The target is an RT0821/Lpp0805 family surface protein from Aeromonas.

Target sequence: MMRTLIPLLALWLAACANQNQPPLYQEMNEADVRLANQTLQQALQERSKGETLTWSNVENRHFGSITPLRTFRQQSGLYCRDYREDLYIGTRHQTWQDTACRHHSGRWLPLRG

Starting antibody Fv, numbered sequentially along each chain: VH: EVQLVESGGGLVQPGGSLRLSCAASGFTLSNYDMNWVRQAPGKGLEWVSYIRSVSGLIYYADSVKGRFTISRDNAKNSLYLQMNSLRAEDTAVYYCAREGYLVYYGPYIFALDYWGQGTLVTVSS VL: DIVMTQSPLSLPVTPGEPASISCRSSQSLLFLNIYTFLDWYLQKPGQSPQLLIYLASNRASGVPDRFSGSGSGTDFTLKISRVEAEDVGVYYCMQSLKPPTFGQGTRLEIK

Backbone model:
């Protein structure tokens, strides 16, 4: 849990620098989420480090991408991959990095859950 | 509205074959992981098979491996279960069921969120 | 295979009273220290199963808040804070850490 502390003495600057913008993924609809999840699964299963896979929702023009990074094995023997995710909604863009590990069923599950 | 409608059940002799169908509406079937689950009369639930939407990976319960084949037809928005070498213990209501997606910004994942009404298969001499 | 064991198998309840159903797995269902692959389903008389709880403790859409799931590792509990007549049916736990397996079911009845 990350908490942002706003100094009392910076009330005017805090108003102008309000960083409590909702994460962009909260504006994704069901089709966006489905496309993003399919892209994650396919990229981590099939793509090499640095090989970006994109998705696009033609109905609302939202789009994003998954870029696999390093692949590694946990001490348990479980395969994991770091990846970067990009999301574009209108003129706004956000990027994240996360790690996902491969479940026995073949699905890749992010650690941020 | 999401709906799943199974068909193709019936009475069949041991050693026979039967093909079950599951027609999906309200969603694109090939975008979801799909399952067959069965329930013998008066008994509990037993998972039978699934097919993954992205990878196409297919898994079967040990009790049906080598006899049952799951498949889908995207053009007909339908899931199938081909059942060969049927045995009395295969007698059951067969449900098709959809898996929900992982919502990687929330906890909605890997559960069978929609089920059909089921179709009865009776294997009897 | 992971064996799922439910208790009790039959649970008569007076309407308005709480109910509790136990589910135990033969191995831990915890994955990545985050995901507990345990779901609960209700099959009402004459109906197909419906999802109640996923990942041990999350209520499915439309499920009343009188239903709650808890537990971790190998021991899980479904609780109904106040049983209503519409809650009658058979409750199943299911694991999906490995190829799915269900518990035997718990029949909840109004006495």
């Amino acid at each position: 849990m990350m908490r942002t502390l706003i100094p009392l003495l910076a009330l005017w600057l805090a108003a102008c620098a309000n960083q409590n913008q909702p994460p962009l993924y909260q504006e994704m609809n069901e089709a966006d989420v489905r496309l993003a999840n399919q892209t994650l699964q396919q990229a981590l299963q099939e793509r090499s480090k640095g090989e970006t896979l994109t998705w696009s929702n033609v109905e609302n023009r939202h789009f994003g991408s998954i870029t696999p990074l390093r692949t590694f094995r946990q001490q348990s023997g479980l395969y994991c991959r770091d990846y970067r995710e990009d999301l574009y909604i209108g003129t706004r863009h956000q990027t994240w990095q996360d790690t996902a590990c491969r479940h026995h069923s073949g699905r890749w599950l992010p650690l941020r859950g | 509205e999401v709906q799943l409608v199974e068909s193709g059940g019936g009475l069949v002799q041991p050693g026979g074959s039967l093909r079950l169908s599951c027609a999906a509406s309200g969603f694109t079937l090939s975008n979801y992981d799909m399952n067959w689950v069965r329930q013998a009369p008066g008994k509990g639930l037993e998972w039978v098979s699934y097919i993954r939407s992205v990878s196409g990976l297919i898994y079967y319960a040990d009790s049906v491996k080598g006899r049952f084949t799951i498949s889908r037809d995207n053009a007909k928005n339908s899931l199938y279960l081909q059942m060969n070498s049927l045995r009395a213990e295969d007698t059951a209501v067969y449900y098709c069921a959809r898996e929900g997606y992982l919502v990687y910004y929330g906890p909605y994942i890997f559960a069978l969120d929609y089920w059909g009404q089921g179709t009865l298969v009776t294997v009897s001499s | 295979d992971i064996v799922m064991t439910q208790s009790p198998l039959s649970l008569p309840v007076t309407p308005g009273e709480p109910a509790s159903i136990s589910c135990r797995s033969s191995q831990s269902l915890l994955f990545l220290n985050i995901y507990t692959f345990l779901d609960w389903y209700l099959q009402k008389p004459g109906q197909s199963p419906q999802l109640l709880i996923y990942l041990a403790s999350n209520r499915a859409s439309g499920v009343p808040d009188r239903f709650s799931g808890s537990g971790s590792g190998t021991d899980f509990t479904l609780k109904i804070s106040r049983v209503e007549a519409e809650d009658v049916g058979v409750y199943y736990c299911m694991q999906s850490l490995k190829p799915p397996t269900f518990g035997q079911g718990t029949r909840l009845e109004i006495k």

All structures and changes in binding described here are predicted, not measured.

Round 1 puts glutamate in place of VH Tyr101 and leucine in place of VL Tyr35. The CDR-H3 tyrosine rests on target Arg34, while the CDR-L1 tyrosine lies against Leu109 and hydrogen-bonds to the Pro110 backbone (residues without VH or VL are the target's). What the pair produces is much weaker predicted binding. No reliable pose emerges, so the cost of losing either ring is unclear.

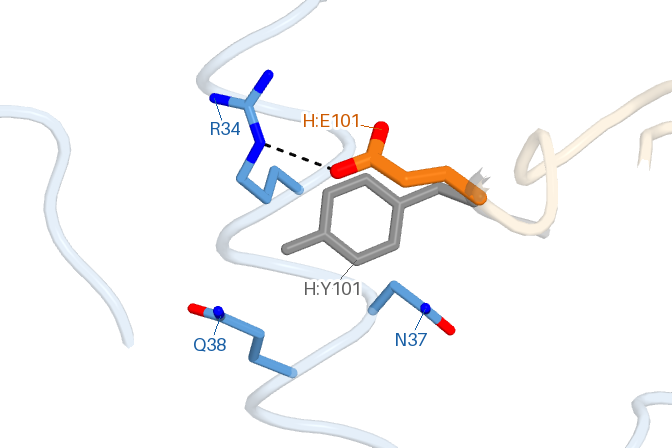
Glutamate (orange) in place of VH Tyr101 (gray), with target Arg34, Asn37 and Gln38 (blue). These views use one predicted model apiece and draw its polar contacts as dashes; a bond that most other predictions lack is treated as absent in the text.

Round 2 puts lysine in place of VH Tyr105, which touches Tyr25 and hydrogen-bonds to Glu85, and arginine in place of VL Ile34, which touches Leu111. The variant's modelled grip tightens, and it becomes the running best. The lysine lies along Tyr25 and Trp96 and bonds to the Gly113 backbone. The arginine keeps Leu111 and bonds to the backbone of Pro110 and Arg112. Long hydrogen-bond donors seem to suit the target's C-terminal tail, though neither swap is tested alone.

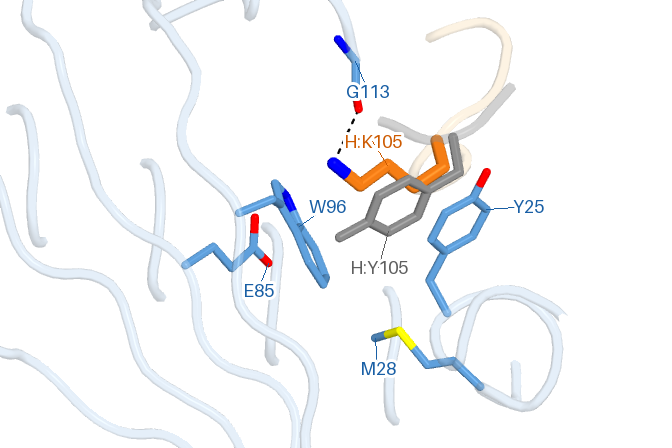
Lysine in place of VH Tyr105, with target Tyr25, Glu85, Trp96 and Gly113.

Round 3 puts proline in place of both VH Tyr101 and VH Tyr104, and glutamate in place of VL Arg34. The first tyrosine meets target Arg34 and Asn37, the second spans a patch including Met28, Val33 and Ala36 and bonds to Glu85, and the arginine holds the tail. Per the model, these swaps probably lower affinity sharply. VH Pro101 has no lasting contact, VH Pro104 keeps only Tyr25, and the glutamate just grazes the tail. Lost ring surface and lost donors are both plausible causes.

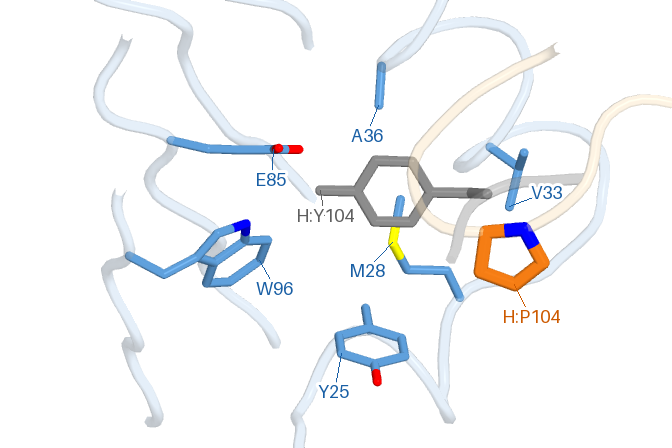
Proline in place of VH Tyr104, with target Tyr25, Met28, Val33, Ala36, Glu85 and Trp96.

Round 4 brings phenylalanine in place of VH Tyr50, and tyrosine in place of both VL Phe37 and VL Ser96. The old residues, in order, touch Ser105, touch His103 and Leu109, and bond through the backbone to His103 and His104. The predicted result is much weaker binding. VH Phe50 hardly reaches Ser105, VL Tyr37 loses His103, and VL Tyr96 presses on both histidines but bonds only to His103. Added bulk may fit poorly here, since distant contacts with Gln42 and target Arg34 also go.

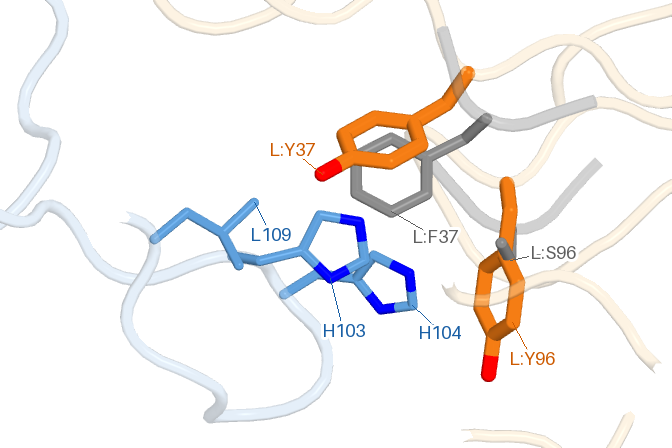
Tyrosines in place of VL Ser96 and VL Phe37, with target His103, His104 and Leu109.

Round 5 tries tryptophan in place of VH Tyr59, threonine in place of VH Leu102 and leucine in place of VH Lys105. The tyrosine contacts His104 and Ser105, the old leucine Asn37, and the lysine Tyr25, Trp96 and Gly113. The computed grip loosens. The pose shifts, the tryptophan and threonine find no steady partner, and VH Leu105 meets Leu5 instead. Leucine's side chain cannot bond to the tail, which may be part of the cost.

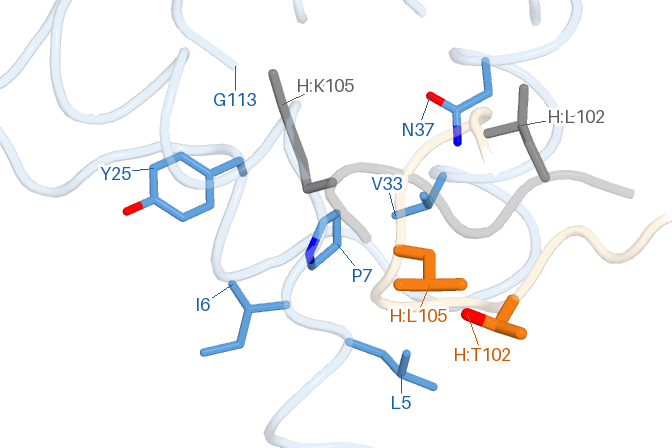
Leucine in place of VH Lys105 and threonine in place of VH Leu102, with target Leu5, Tyr25, Asn37 and Gly113.

Round 6 puts aspartate in place of VH Glu99, phenylalanine in place of VH Tyr101 and isoleucine in place of VH Val103. The glutamate pairs with Arg107, the tyrosine meets target Arg34 and Asn37, and the valine only brushes Val33. Per the model, the set probably boosts affinity, and it becomes the running best. The aspartate keeps the salt bridge, the phenylalanine settles against Gln41, Arg107 and Leu109, and the isoleucine reaches Leu109 and Pro110, its backbone bonding to Asn37. Better nonpolar coverage around Leu109 is a likely reason, but the credit belongs to the set.

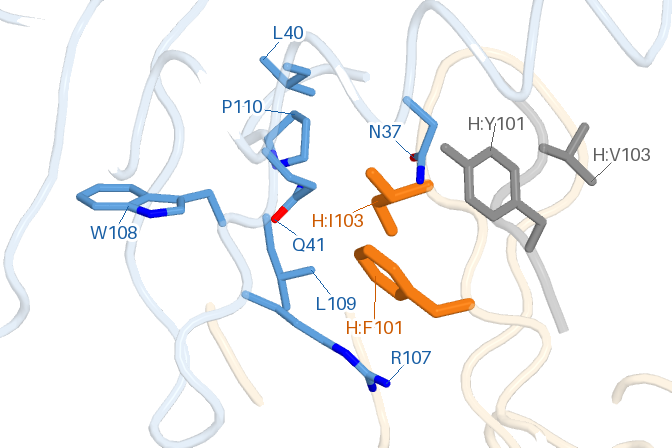
Phenylalanine in place of VH Tyr101 and isoleucine in place of VH Val103, with target Asn37, Gln41, Arg107, Leu109 and Pro110.

Round 7 puts asparagine in place of VH Arg52, which bonds to the Gly106 backbone and sits near the like-charged Arg107, and tyrosine in place of VH Phe101, which touches Gln41, Arg107 and Leu109. What this produces is essentially unaltered predicted binding, and the running best stands. The asparagine bonds to the Ser105 backbone, while the tyrosine only skims target Arg34. Relief of charge repulsion may offset the lost packing, or neither swap may matter much.

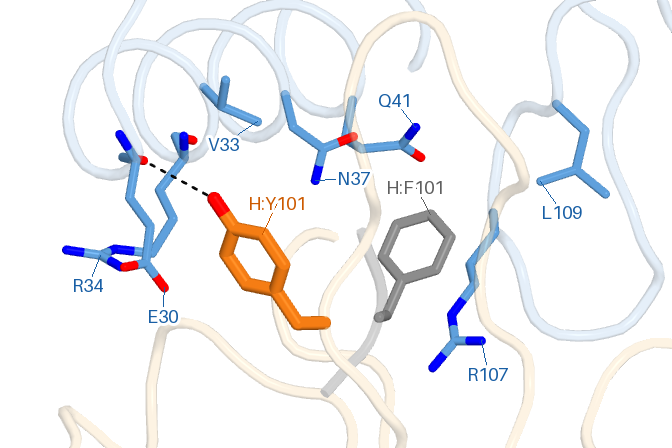
Tyrosine in place of VH Phe101, with target Arg34, Gln41, Arg107 and Leu109.

Round 8 has glutamate in place of VH Ser55, lysine in place of VH Leu102 and arginine in place of VL Tyr35. The serine bonds to Glu46, the leucine covers Val33, Arg34 and Asn37 on a target helix, and the tyrosine holds Leu109 and Pro110. The modelled grip loosens greatly. The pose moves, the glutamate and lysine make no stable contact, and the arginine bonds to the Leu111 backbone instead. Like charges near Glu46 and target Arg34 could contribute, as could the missing ring.

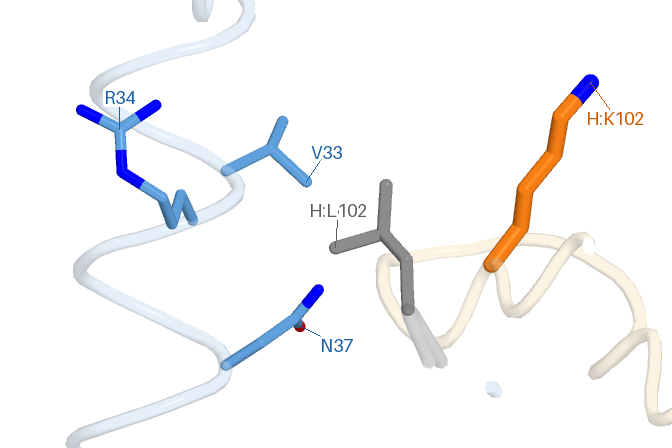
Lysine in place of VH Leu102, with target Val33, Arg34 and Asn37.

Round 9 puts tyrosine in place of VH Phe101, proline in place of VH Tyr104 and arginine in place of VL Pro99. These positions touch, respectively, the Arg107 and Leu109 surface, the patch from Met28 to Glu85, and His104. Per the model, affinity probably falls. Both new VH residues lose steady contact, and the arginine scarcely meets His104. Since VH Tyr101 is tolerated in round 7, suspicion falls more on the other swaps, especially the loss of the broadly engaged VH Tyr104.

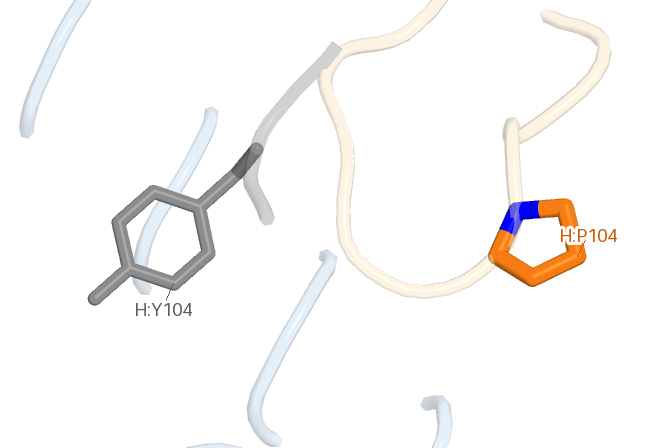
Proline in place of VH Tyr104, with the old binder laid onto the new pose and no target residue close enough to draw.

Round 10 puts serine in place of both VH Asp33 and VH Tyr59, and valine in place of VL Phe37. The aspartate forms a salt bridge with Arg107, the tyrosine touches and bonds to Ser105, and the phenylalanine lies on His103 and Leu109. The swaps produce far weaker predicted binding. VH Ser33 only grazes Arg107, and the other two lose their hold. The smaller side chains probably lack the reach, and serine cannot supply the charge.

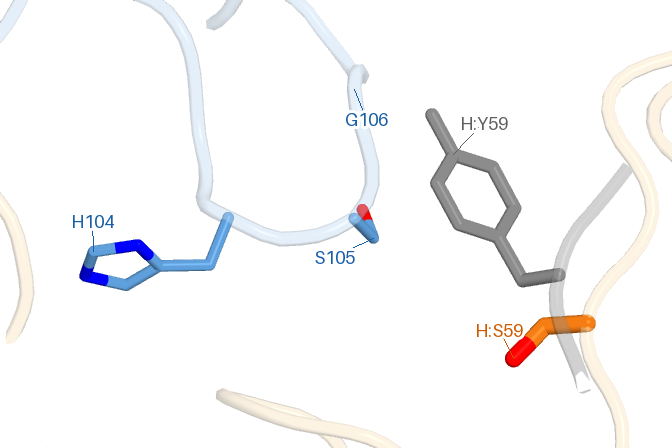
Serine in place of VH Tyr59, with target His104, Ser105 and Gly106.

Round 11 tries threonine in place of VH Asn31, serine in place of VH Pro107 and tyrosine in place of VL Lys98. The asparagine bonds to Gln38, the proline has no regular partner, and the lysine's backbone bonds to His104. The computed grip tightens, giving a new running best. The threonine keeps a backbone bond to Gln38, the serine brushes Val33, and the tyrosine spreads over His103, His104 and Ser105. A ring against this histidine-bearing turn is the most visible gain, though it is not isolated.

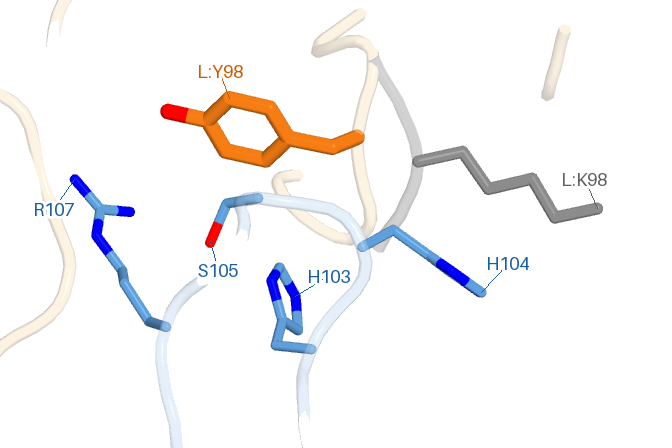
Tyrosine in place of VL Lys98, with target His103, His104, Ser105 and Arg107.

Round 12 puts arginine in place of VH Leu102, proline in place of VL Phe31 and glutamine in place of VL Leu32. The VH leucine lies on the Val33 helix, and the VL pair covers Leu78, Cys101, His103, Leu109 and Leu111. Per the model, the swaps probably lower affinity. The arginine gains a salt bridge to Glu30 and the glutamine a bond to His103, but the proline hardly touches the target. The new polar links apparently do not repay the lost hydrophobic cover.

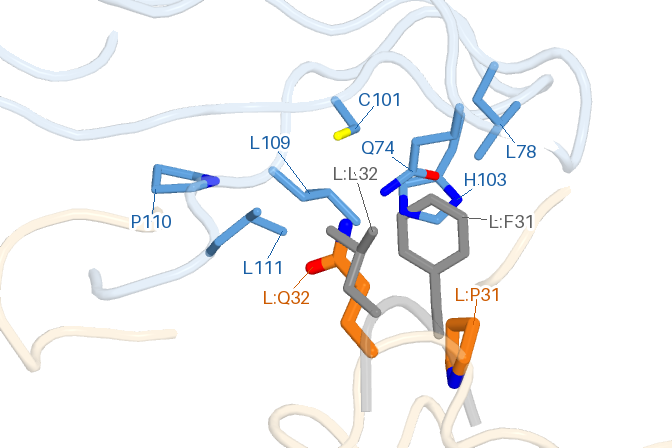
Glutamine in place of VL Leu32 and proline in place of VL Phe31, with target Leu78, Cys101, His103, Leu109 and Leu111.

Round 13 puts tyrosine in place of both VH Phe101 and VH Lys105, and proline in place of VH Tyr104. The phenylalanine touches Gln41, Arg107 and Leu109, the old tyrosine fills the Met28 patch, and the lysine bonds to Gly113 and now also pairs with Glu85. The outcome is weaker predicted binding. VH Tyr101 keeps only Arg107 and the proline just skims Val33, while VH Tyr105 takes up Met28 and a bond to Glu85. That partial substitute seems not to cover the vacated patch, the salt bridge and the link to the tail.

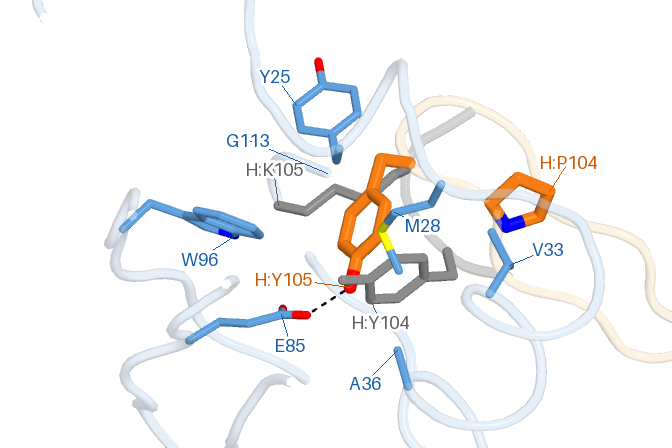
Tyrosine in place of VH Lys105 and proline in place of VH Tyr104, with target Tyr25, Met28, Val33, Glu85, Trp96 and Gly113.

Round 14 puts glutamate in place of VH Ile109, which brushes target Arg34, and leucine in place of VL Pro99, which here has no steady contact. The modelled grip loosens. The glutamate forms a salt bridge with target Arg34 but sits close to Glu30, and the leucine only grazes His104. Repulsion may cancel the new pairing, and VH Lys105 also lets go of Gly113.

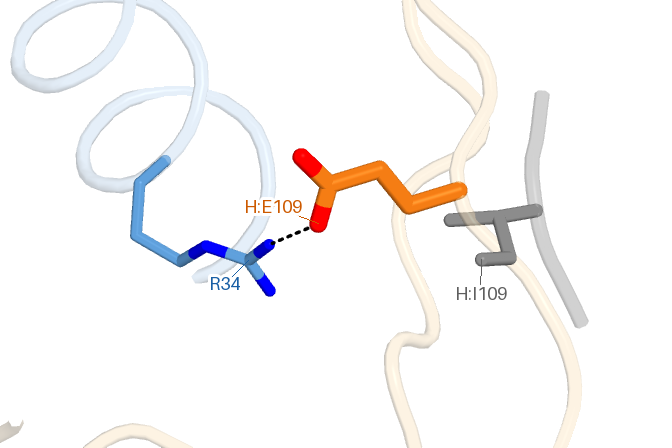
Glutamate in place of VH Ile109, with target Arg34.

Round 15 puts proline in place of VH Ser55, threonine in place of VH Tyr59 and glutamine in place of VH Ile103. The serine lightly touches Gln45 and Glu46, the tyrosine rests on Ser105, and the isoleucine on Leu109. Per the model, affinity probably drops. The proline meets Gln45, the threonine loses Ser105, and the glutamine moves to Pro110. Giving up snug contacts at Ser105 and Leu109 may explain it.

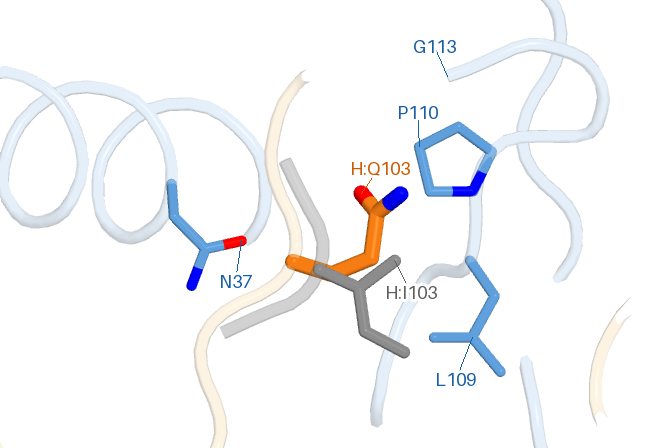
Glutamine in place of VH Ile103, with target Asn37, Leu109, Pro110 and Gly113.

The best design overall comes from round 11 and also carries the swaps of rounds 2 and 6. It has a confidently modelled interface and is predicted to bind far better than the start.

Final sequence: VH: EVQLVESGGGLVQPGGSLRLSCAASGFTLSTYDMNWVRQAPGKGLEWVSYIRSVSGLIYYADSVKGRFTISRDNAKNSLYLQMNSLRAEDTAVYYCARDGFLIYKGSYIFALDYWGQGTLVTVSS VL: DIVMTQSPLSLPVTPGEPASISCRSSQSLLFLNRYTFLDWYLQKPGQSPQLLIYLASNRASGVPDRFSGSGSGTDFTLKISRVEAEDVGVYYCMQSLYPPTFGQGTRLEIK

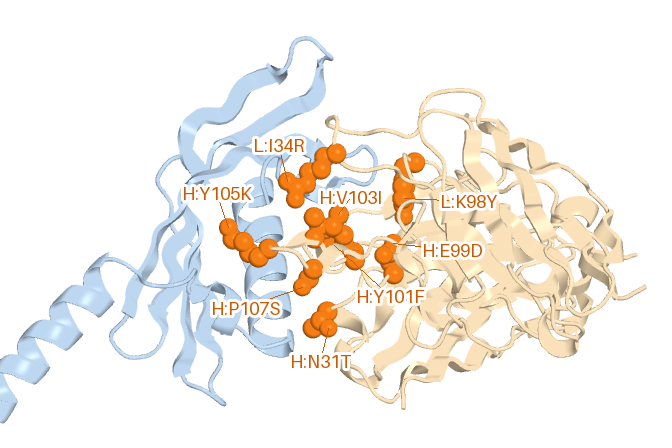
The whole final complex, target pale blue and binder pale orange, with side chains that differ from the start as orange spheres.

The predictions favor nonpolar and aromatic cover around the target's Leu109, supplied by VH Phe101 and VH Ile103 together with VL Phe31, VL Leu32, VL Tyr35 and VL Phe37. They favor acids at VH 33 and VH 99 facing Arg107, and tyrosines at VH 50, VH 59 and VL 98 along the turn from His103 to Ser105. On the helix bearing Val33, they favor VH Leu102 and VH Tyr104, whose hydroxyl reaches Glu85. The C-terminal tail suits long, basic donors at VH 105 and VL 34.

They disfavor proline at VH 104, shrinking or charging the hydrophobic contacts, and placing a charge beside a like one, even when it gains a salt bridge. Every variant that replaces VH Tyr59, VH Leu102, VH Tyr104, VL Tyr35 or VL Phe37 is predicted to bind more weakly. Because all swaps come in groups, each single-position preference remains an inference.